The target is a bacterial cupin type-2 domain-containing protein.

Target sequence: MDPKHGNLFADVPVGAPDEIFQPLLERKGLKIERIISNGQASPPGFWYDSPQDEWVMVVSGSAGIECEGDTAPRVMRPGDWLHVPAHCRHRVAWTDGGEPTVWLAVHCDAA

Starting nanobody, numbered sequentially: QVQLQESGGGLVQPGGSLRLSCAASGTDEKMYKMGWYRQAPGKERELVASIRYYGAIAYAESVEGRFTISRDNVKNTLYLQMNSLKPEDTAMYYCRDSTYGSWGQGTQVTVSS

Here is the predicted structure of the unmutated complex.
């Protein structure tokens, strides 16, 4: 298998109507992806529940992530990361309305 | 270009069950975010359930506990198991692939005594 490389800021679409998910690495029990948001957010009252842990970082742009039990969304700026444990319900409350938000997300099996 | 075809709708009595299917064709690429939407007459189309390729699932509050979304990534097929159906669930149900922005043609679900 040949080495692969890339740049998270290359080919970032602006104004796409839906979030864009790009796989970077996929192995049994481990997935790494780039996510691009152009202002998309979770609809009111929608909470995601995943069987895997998620580690997610904002690389550019900004977002608010709400985990169940939070009193307000956690503001995430470039360089901020969050570990969402498996089955911790969460939602994206907002993403930056003026520029794309580029995320790096890692999904792995729970302990 | 992705084509989506829903099936499994019909007429059912309150408390009944239906299983909707959505077959995807026209690509062998992974569809990373799929969902079921519904539209009742005179209302806006609303998201009912969403599932990501890696297993994260979300439901509308009104269907949580009654509906189950699932997918078969080998067959590129999305499912919605609908239990304990209520008259309020009457709507045209649409499958959507957010990766390509595609919609199916819809399948009618009618819950009536």
């Amino acid at each position: 298998m040949d080495p692969k490389h890339g740049n998270l800021f290359a080919d970032v679409p602006v104004g796409a109507p839906d979030e864009i998910f790009q796989p970077l690495l996929e192995r049994k029990g481990l997935k790494i992806e780039r996510i691009i948001s152009n202002g998309q957010a979770s609809p009111p009252g929608f909470w995601y529940d995943s069987p895997q842990d998620e580690w997610v970082m904002v690389v550019s742009g900004s977002a608010g992530i709400e985990c169940e039990g939070d009193t307000a969304p956690r503001v995430m700026r470039p360089g901020d990361w969050l570990h969402v444990p498996a089955h911790c319900r969460h939602r994206v409350a907002w993403t930056d309305g003026g520029e794309p938000t580029v995320w790096l997300a890692v999904h792995c099996d729970a302990a | 270009q992705v084509q989506l075809q829903e099936s499994g709708g019909g007429l059912v009595q309150p408390g009944g069950s239906l299983r909707l299917s959505c077959a995807a064709s026209g690509t062998d690429e992974k569809m990373y975010k799929m969902g079921w939407y519904r539209q009742a007459p005179g209302k806006e189309r609303e998201l009912v359930a969403s599932i990501r390729y890696y297993g994260a699932i979300a439901y509308a509050e009104s269907v949580e506990g009654r509906f189950t979304i699932s997918r078969d990534n080998v067959k590129n097929t999305l499912y919605l198991q609908m239990n304990s159906l209520k008259p309020e669930d009457t709507a045209m149900y649409y499958c959507r692939d957010s990766t390509y922005g595609s919609w199916g043609q819809g399948t009618q679900v009618t819950v009536s005594s």

All structures and binding outcomes here are computed predictions, not measurements.

## Mutant 1: Tyr32Gln

Is the Tyr32Gln mutant predicted to hold the target as well as the starting design?

Result: Yes, and far better, so it becomes the incumbent. In CDR1, glutamine rests against target Phe21 and Pro23, just as tyrosine does. Its neighbour, binder Lys33, trades a salt bridge with target Glu19 for a hydrogen bond to target Tyr48. The slimmer side chain may let the loop settle more favorably.

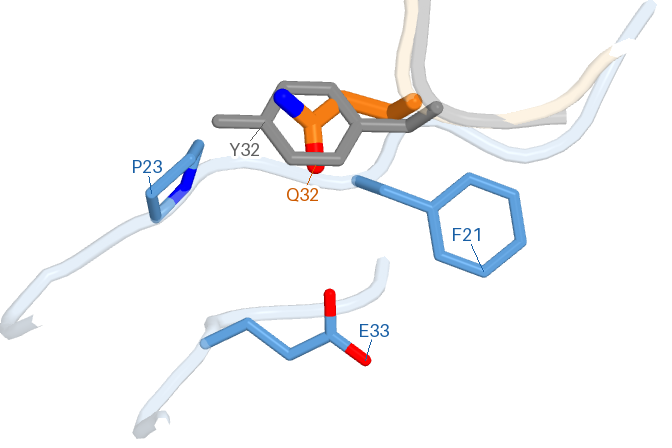
Tyr32Gln, with the old side chain in gray, the new one in orange, and target Phe21, Pro23 and Glu33 in blue. These views use one predicted model apiece and draw its polar contacts as dashes; a bond that most other predictions lack is treated as absent in the text.

## Mutant 2: Lys30Phe + Lys33Ile

How should we rate Lys30Phe + Lys33Ile for predicted binding?

Result: Very harmful, most likely, and the incumbent stays. The new CDR1 side chains still touch target Glu26 and Phe21, respectively, but neither can make polar bonds. The salt bridge to target Glu26 and the hydrogen bond to target Tyr48 disappear together, so we cannot apportion the blame.

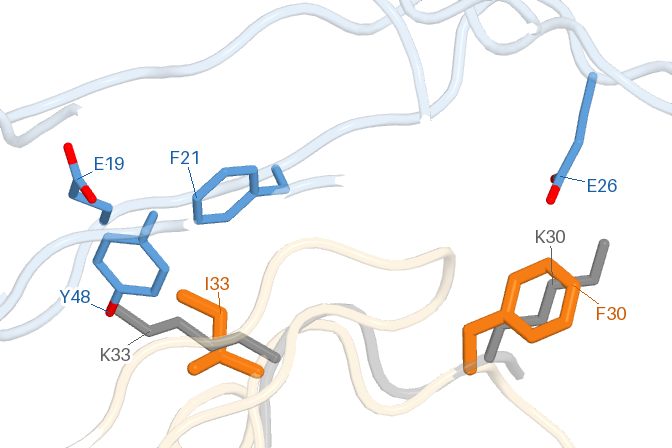
Lys30Phe + Lys33Ile, with target Glu19, Phe21, Glu26 and Tyr48.

## Mutant 3: Tyr53Leu + Tyr54Thr

With Tyr53Leu + Tyr54Thr, does the modelled binder become less sticky?

Result: No, it becomes stickier, and both changes are carried forward. In CDR2, position 53 only grazes the target before and after, while position 54 shifts from target Lys31 to His107. Binder Leu47 and Ser50 pick up contacts with target Pro43 and Tyr48, although binder Lys30 loses its salt bridge. Removing bulky rings may help the surrounding surface fit.

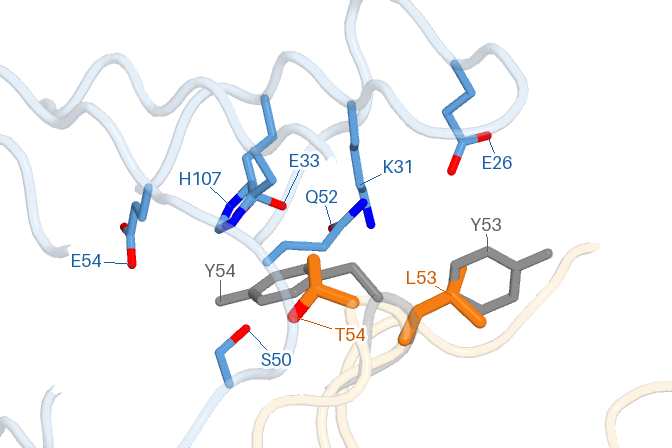
Tyr53Leu + Tyr54Thr, with target residues including Glu26, Lys31 and His107.

## Mutant 4: Arg52Gln

Is any binding penalty expected from Arg52Gln?

Result: Yes, a penalty, so arginine stays. Both side chains lie against target Phe21, but binder Ser98 loses touch with target Asp18. Glutamine is shorter and uncharged, which may suit this aromatic patch and its acidic surroundings less well.

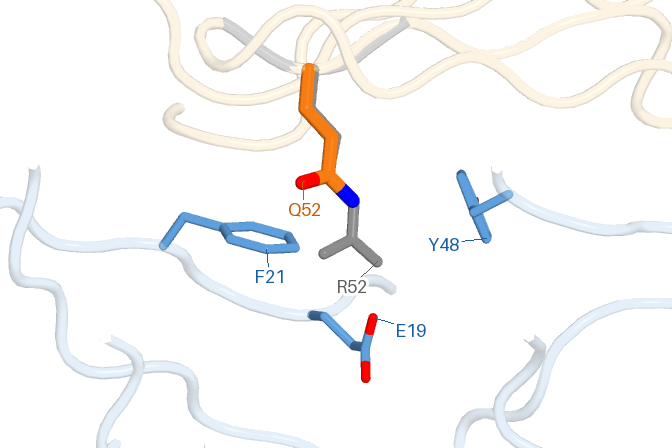
Arg52Gln, with target Glu19, Phe21 and Tyr48.

## Mutant 5: Gln32Tyr + Ile57Arg

Is predicted binding enhanced by Gln32Tyr + Ile57Arg?

Result: No, it is greatly diminished, and neither change is kept. In the incumbent, binder Gln32 hydrogen-bonds to target Lys31; tyrosine loses that bond while still touching target Phe21 and Pro23. Binder position 57 keeps its backbone bond to target Asp49. The first mutant casts suspicion on the tyrosine, though the arginine may contribute.

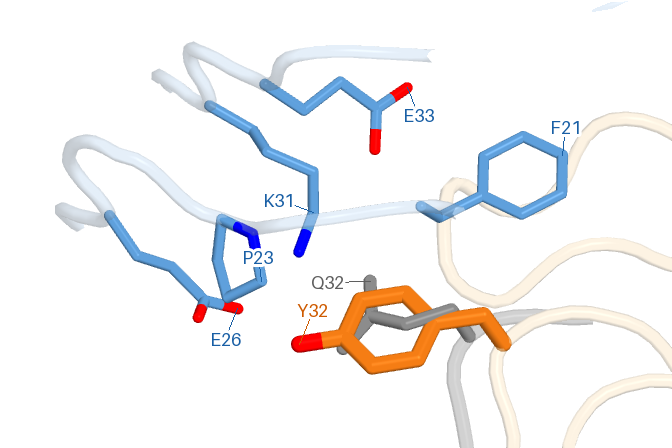
Gln32Tyr, with target Phe21, Pro23, Glu26, Lys31 and Glu33.

## Mutant 6: Lys33Met

Would Lys33Met be worth keeping?

Result: Not especially; computed binding barely changes, and lysine stays. Methionine keeps the contact with target Phe21 and also leans on target Tyr48, while binder Ser50 stops packing against that ring. A long, flexible side chain apparently serves here even without a charge.

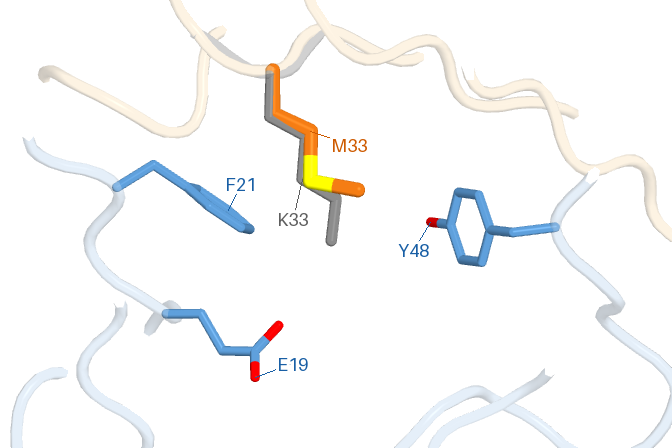
Lys33Met, with target Glu19, Phe21 and Tyr48.

## Mutant 7: Arg52Glu + Leu53Lys

Is Arg52Glu + Leu53Lys predicted to hold on as well as the incumbent?

Result: No, far less well, and the pair is dropped. Binder position 52 gives up its contact with target Phe21 and puts a negative charge near target Glu33. Binder Lys53 gains a salt bridge to target Glu26, but repulsion and lost packing probably outweigh it.

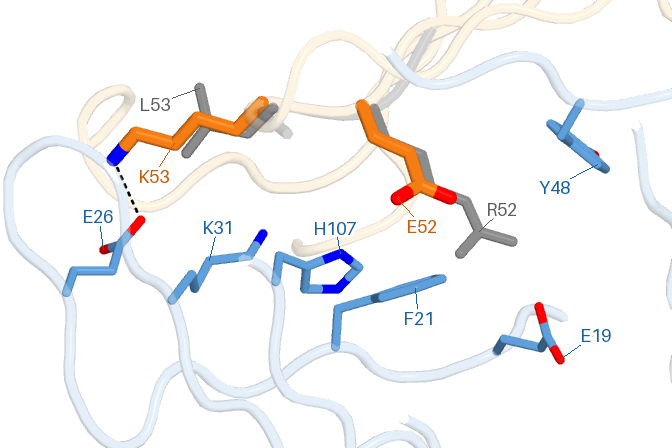
Arg52Glu + Leu53Lys, with target residues including Phe21, Glu26 and Lys31.

## Mutant 8: Arg52Leu + Ala58Phe

How does Arg52Leu + Ala58Phe rate for modelled binding?

Result: Severely harmful, most likely, so the incumbent stands. Binder Arg52 and Ala58 normally meet target Phe21 and Tyr48, respectively. The mutant cannot be placed reliably on the target, so there are no new contacts to explain the loss.

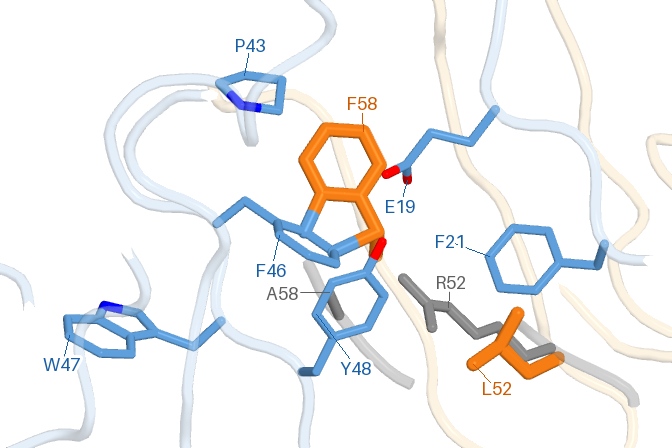
Arg52Leu + Ala58Phe, with target residues including Phe21, Phe46 and Tyr48.

## Mutant 9: Lys33Ile

Should we expect Lys33Ile to make the binder less sticky?

Result: Yes, much less sticky in the prediction, and lysine is retained. Isoleucine still touches target Phe21, so the contacts alone do not explain the drop. Since methionine is tolerated here, lost charge is an unlikely cause. Isoleucine's shorter reach, or its branch next to the backbone, is a more plausible one.

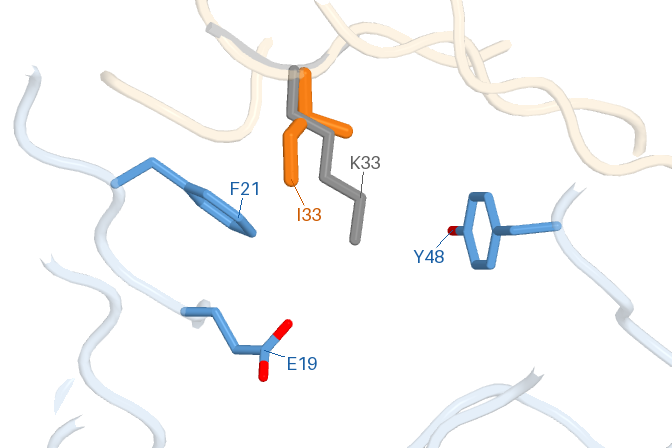
Lys33Ile, with target Glu19, Phe21 and Tyr48.

## Mutant 10: Ile57Thr + Ala58Met

Is there any predicted binding penalty from Ile57Thr + Ala58Met?

Result: None; it's a bonus, and this is the new incumbent. Binder Thr57 keeps the backbone pairing with target Asp49 and adds a side-chain hydrogen bond to that residue's backbone. Where binder Ala58 reaches only target Tyr48, methionine spreads across target Ser42, Phe46, Trp47 and Tyr48, a largely aromatic surface suited to a pliable, nonpolar chain. Either gain may offset binder Ser50 losing its contacts with target Tyr48.

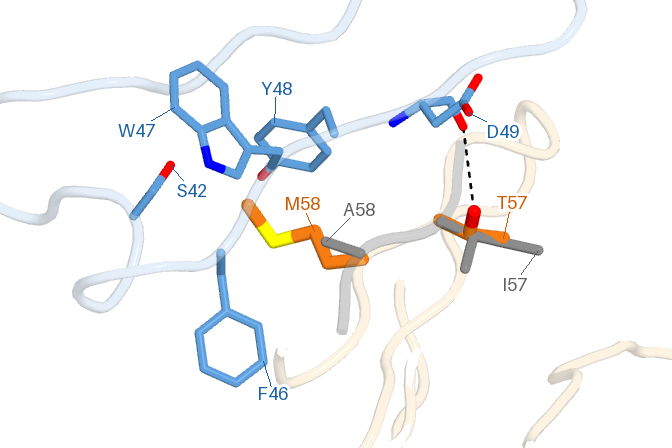
Ile57Thr + Ala58Met, with target Ser42, Phe46, Trp47, Tyr48 and Asp49.

## Mutant 11: Thr57Leu + Ser98Phe

Does Thr57Leu + Ser98Phe enhance computed binding?

Result: No, it diminishes it, and both changes are set aside. Leucine has no hydroxyl, so the extra hydrogen bond to target Asp49 is lost. In CDR3, phenylalanine presses against target Asp18, which serine only brushes, but a nonpolar ring is a poor partner for a carboxylate. Either change could be responsible.

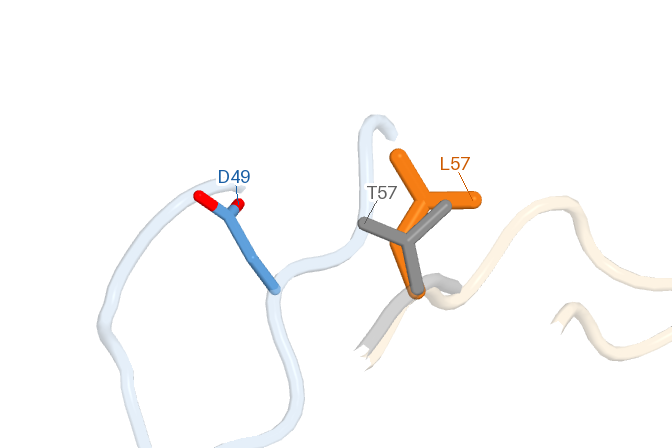
Thr57Leu, with target Asp49.

## Mutant 12: Gln32Ile + Arg96His

If we adopt Gln32Ile + Arg96His, is it worth keeping?

Result: No, predicted binding declines sharply. Isoleucine preserves the packing against target Phe21 and Pro23 but cannot hydrogen-bond to target Lys31. In CDR3, the shorter, mostly neutral histidine hardly reaches target Asp18, arginine's salt-bridge partner. Both polar losses plausibly matter.

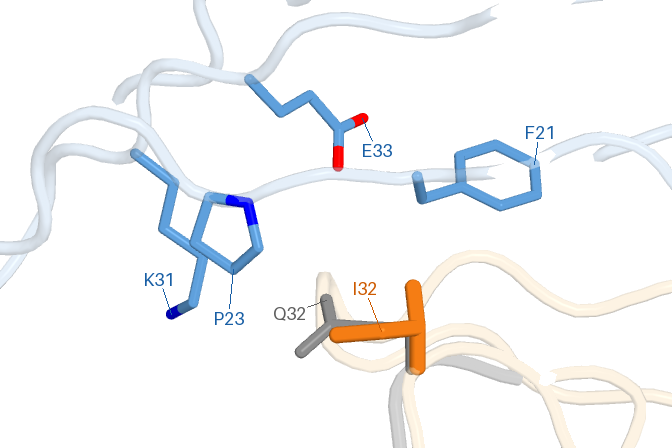
Gln32Ile, with target Phe21, Pro23, Lys31 and Glu33.

## Mutant 13: Gln32Tyr + Met58Ser

With Gln32Tyr + Met58Ser, does the modelled binder hold on as well as before?

Result: No, far less well, and the incumbent remains. Tyrosine again forfeits the bond to target Lys31. The small serine touches only target Tyr48, leaving the rest of methionine's patch, and binder Thr57 loses its extra bond to target Asp49. The damage may come from both loops.

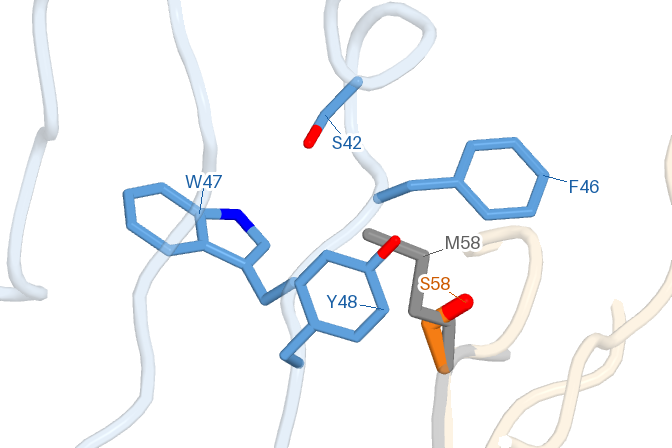
Met58Ser, with target Ser42, Phe46, Trp47 and Tyr48.

## Mutant 14: Thr54Pro

How would you rate Thr54Pro for predicted binding?

Result: Neutral, most likely, so threonine stays. Proline keeps the contact with target His107 and adds one with target Gln52. Binder Arg52 gains a salt bridge to target Glu54, and the backbone of binder Leu53 bonds to target Lys31. These additions bring no clear benefit, but threonine's hydroxyl seems dispensable.

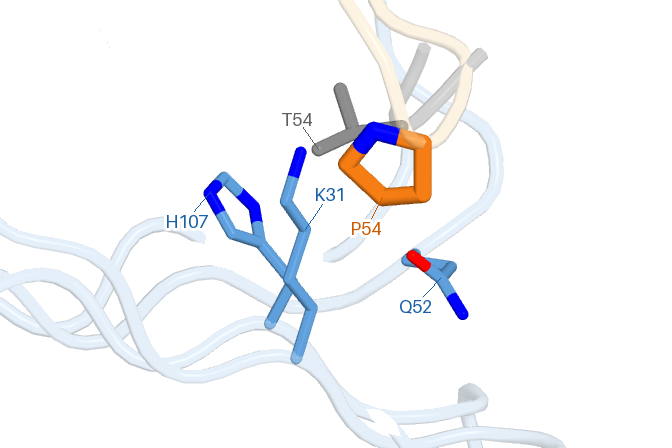
Thr54Pro, with target Lys31, Gln52 and His107.

## Mutant 15: Met58Ile + Tyr59Trp

Is binding expected to be enhanced by Met58Ile + Tyr59Trp?

Result: No, it is greatly diminished in the model, and the pair is discarded. Isoleucine retains methionine's aromatic partners but misses target Ser42, and binder Arg52 comes away from target Tyr48. Either ring at binder position 59 merely skims the target. Branching at 58 or bulk at 59 may spoil the fit, though such modest contact changes hardly explain so large a drop.

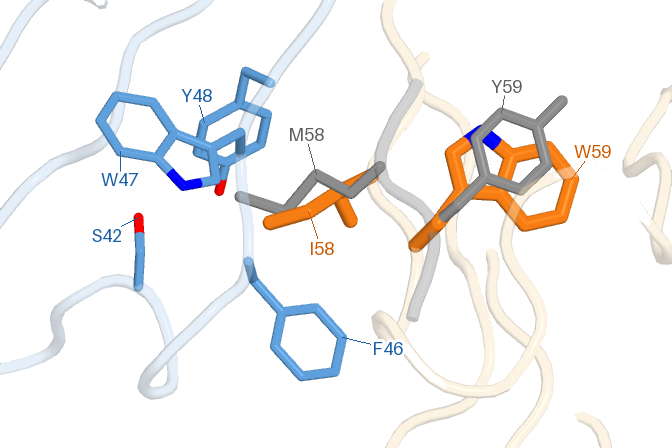
Met58Ile + Tyr59Trp, with target Ser42, Phe46, Trp47 and Tyr48.

## Mutant 16: Ala56Lys

Does Ala56Lys carry a computed binding penalty?

Result: None, and no bonus either, so alanine stays. Alanine touches only target Ser50. Lysine also reaches target Tyr48, hydrogen-bonds to target His90 and forms a salt bridge with target Glu54, while binder Arg52 loses its contact with target Tyr48. The cost of immobilizing lysine and stripping away its water may cancel the gains.

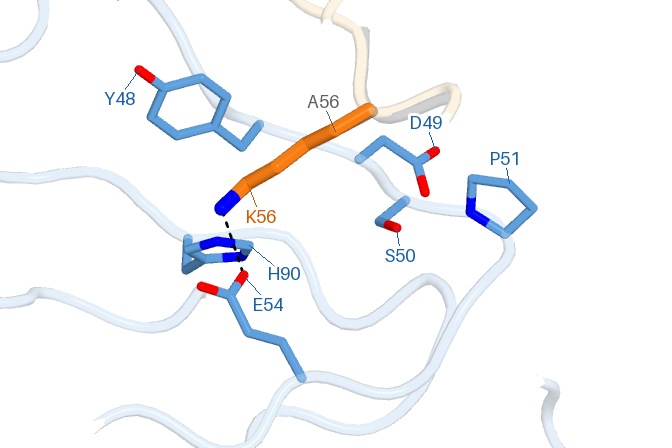
Ala56Lys, with target residues including Tyr48, Ser50, Glu54 and His90.

## What does this target want?

The best design is mutant 10, which carries Tyr32Gln + Tyr53Leu + Tyr54Thr + Ile57Thr + Ala58Met. Its interface is confidently modelled, and it is predicted to bind far better than the starting nanobody.

Final sequence: QVQLQESGGGLVQPGGSLRLSCAASGTDEKMQKMGWYRQAPGKERELVASIRLTGATMYAESVEGRFTISRDNVKNTLYLQMNSLKPEDTAMYYCRDSTYGSWGQGTQVTVSS

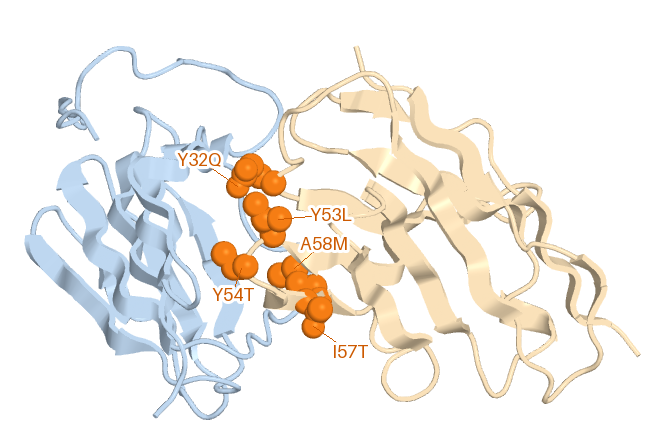
The final complex, with the target in pale blue, the binder in pale orange and the side chains that differ from the start as orange spheres.

Around target Phe21, the predictions favor three binder residues, each tested by a single change. Gln32 combines packing with a hydrogen bond to target Lys31. Position 33 does best with a long, unbranched lysine or methionine. Arg52 lies against target Phe21 and Tyr48 and, in the final model, pairs with target Glu33.

Along the target loop from Ser42 to Asp49, they favor a hydrogen-bonding threonine at binder position 57 and a flexible methionine at 58. That evidence comes from paired changes, as does the case for smaller residues at binder positions 53 and 54 and for the salt bridges from binder Lys30 and Arg96 to target Glu26 and Asp18. Framework contacts with target Phe46 and Arg89 remain untested.

In the binder, the predictions argue against tyrosine at 32, isoleucine at 33 and replacing Arg52. They also give no reason to add contacts for their own sake, since extra ones at binder positions 54 and 56 leave expected binding about the same.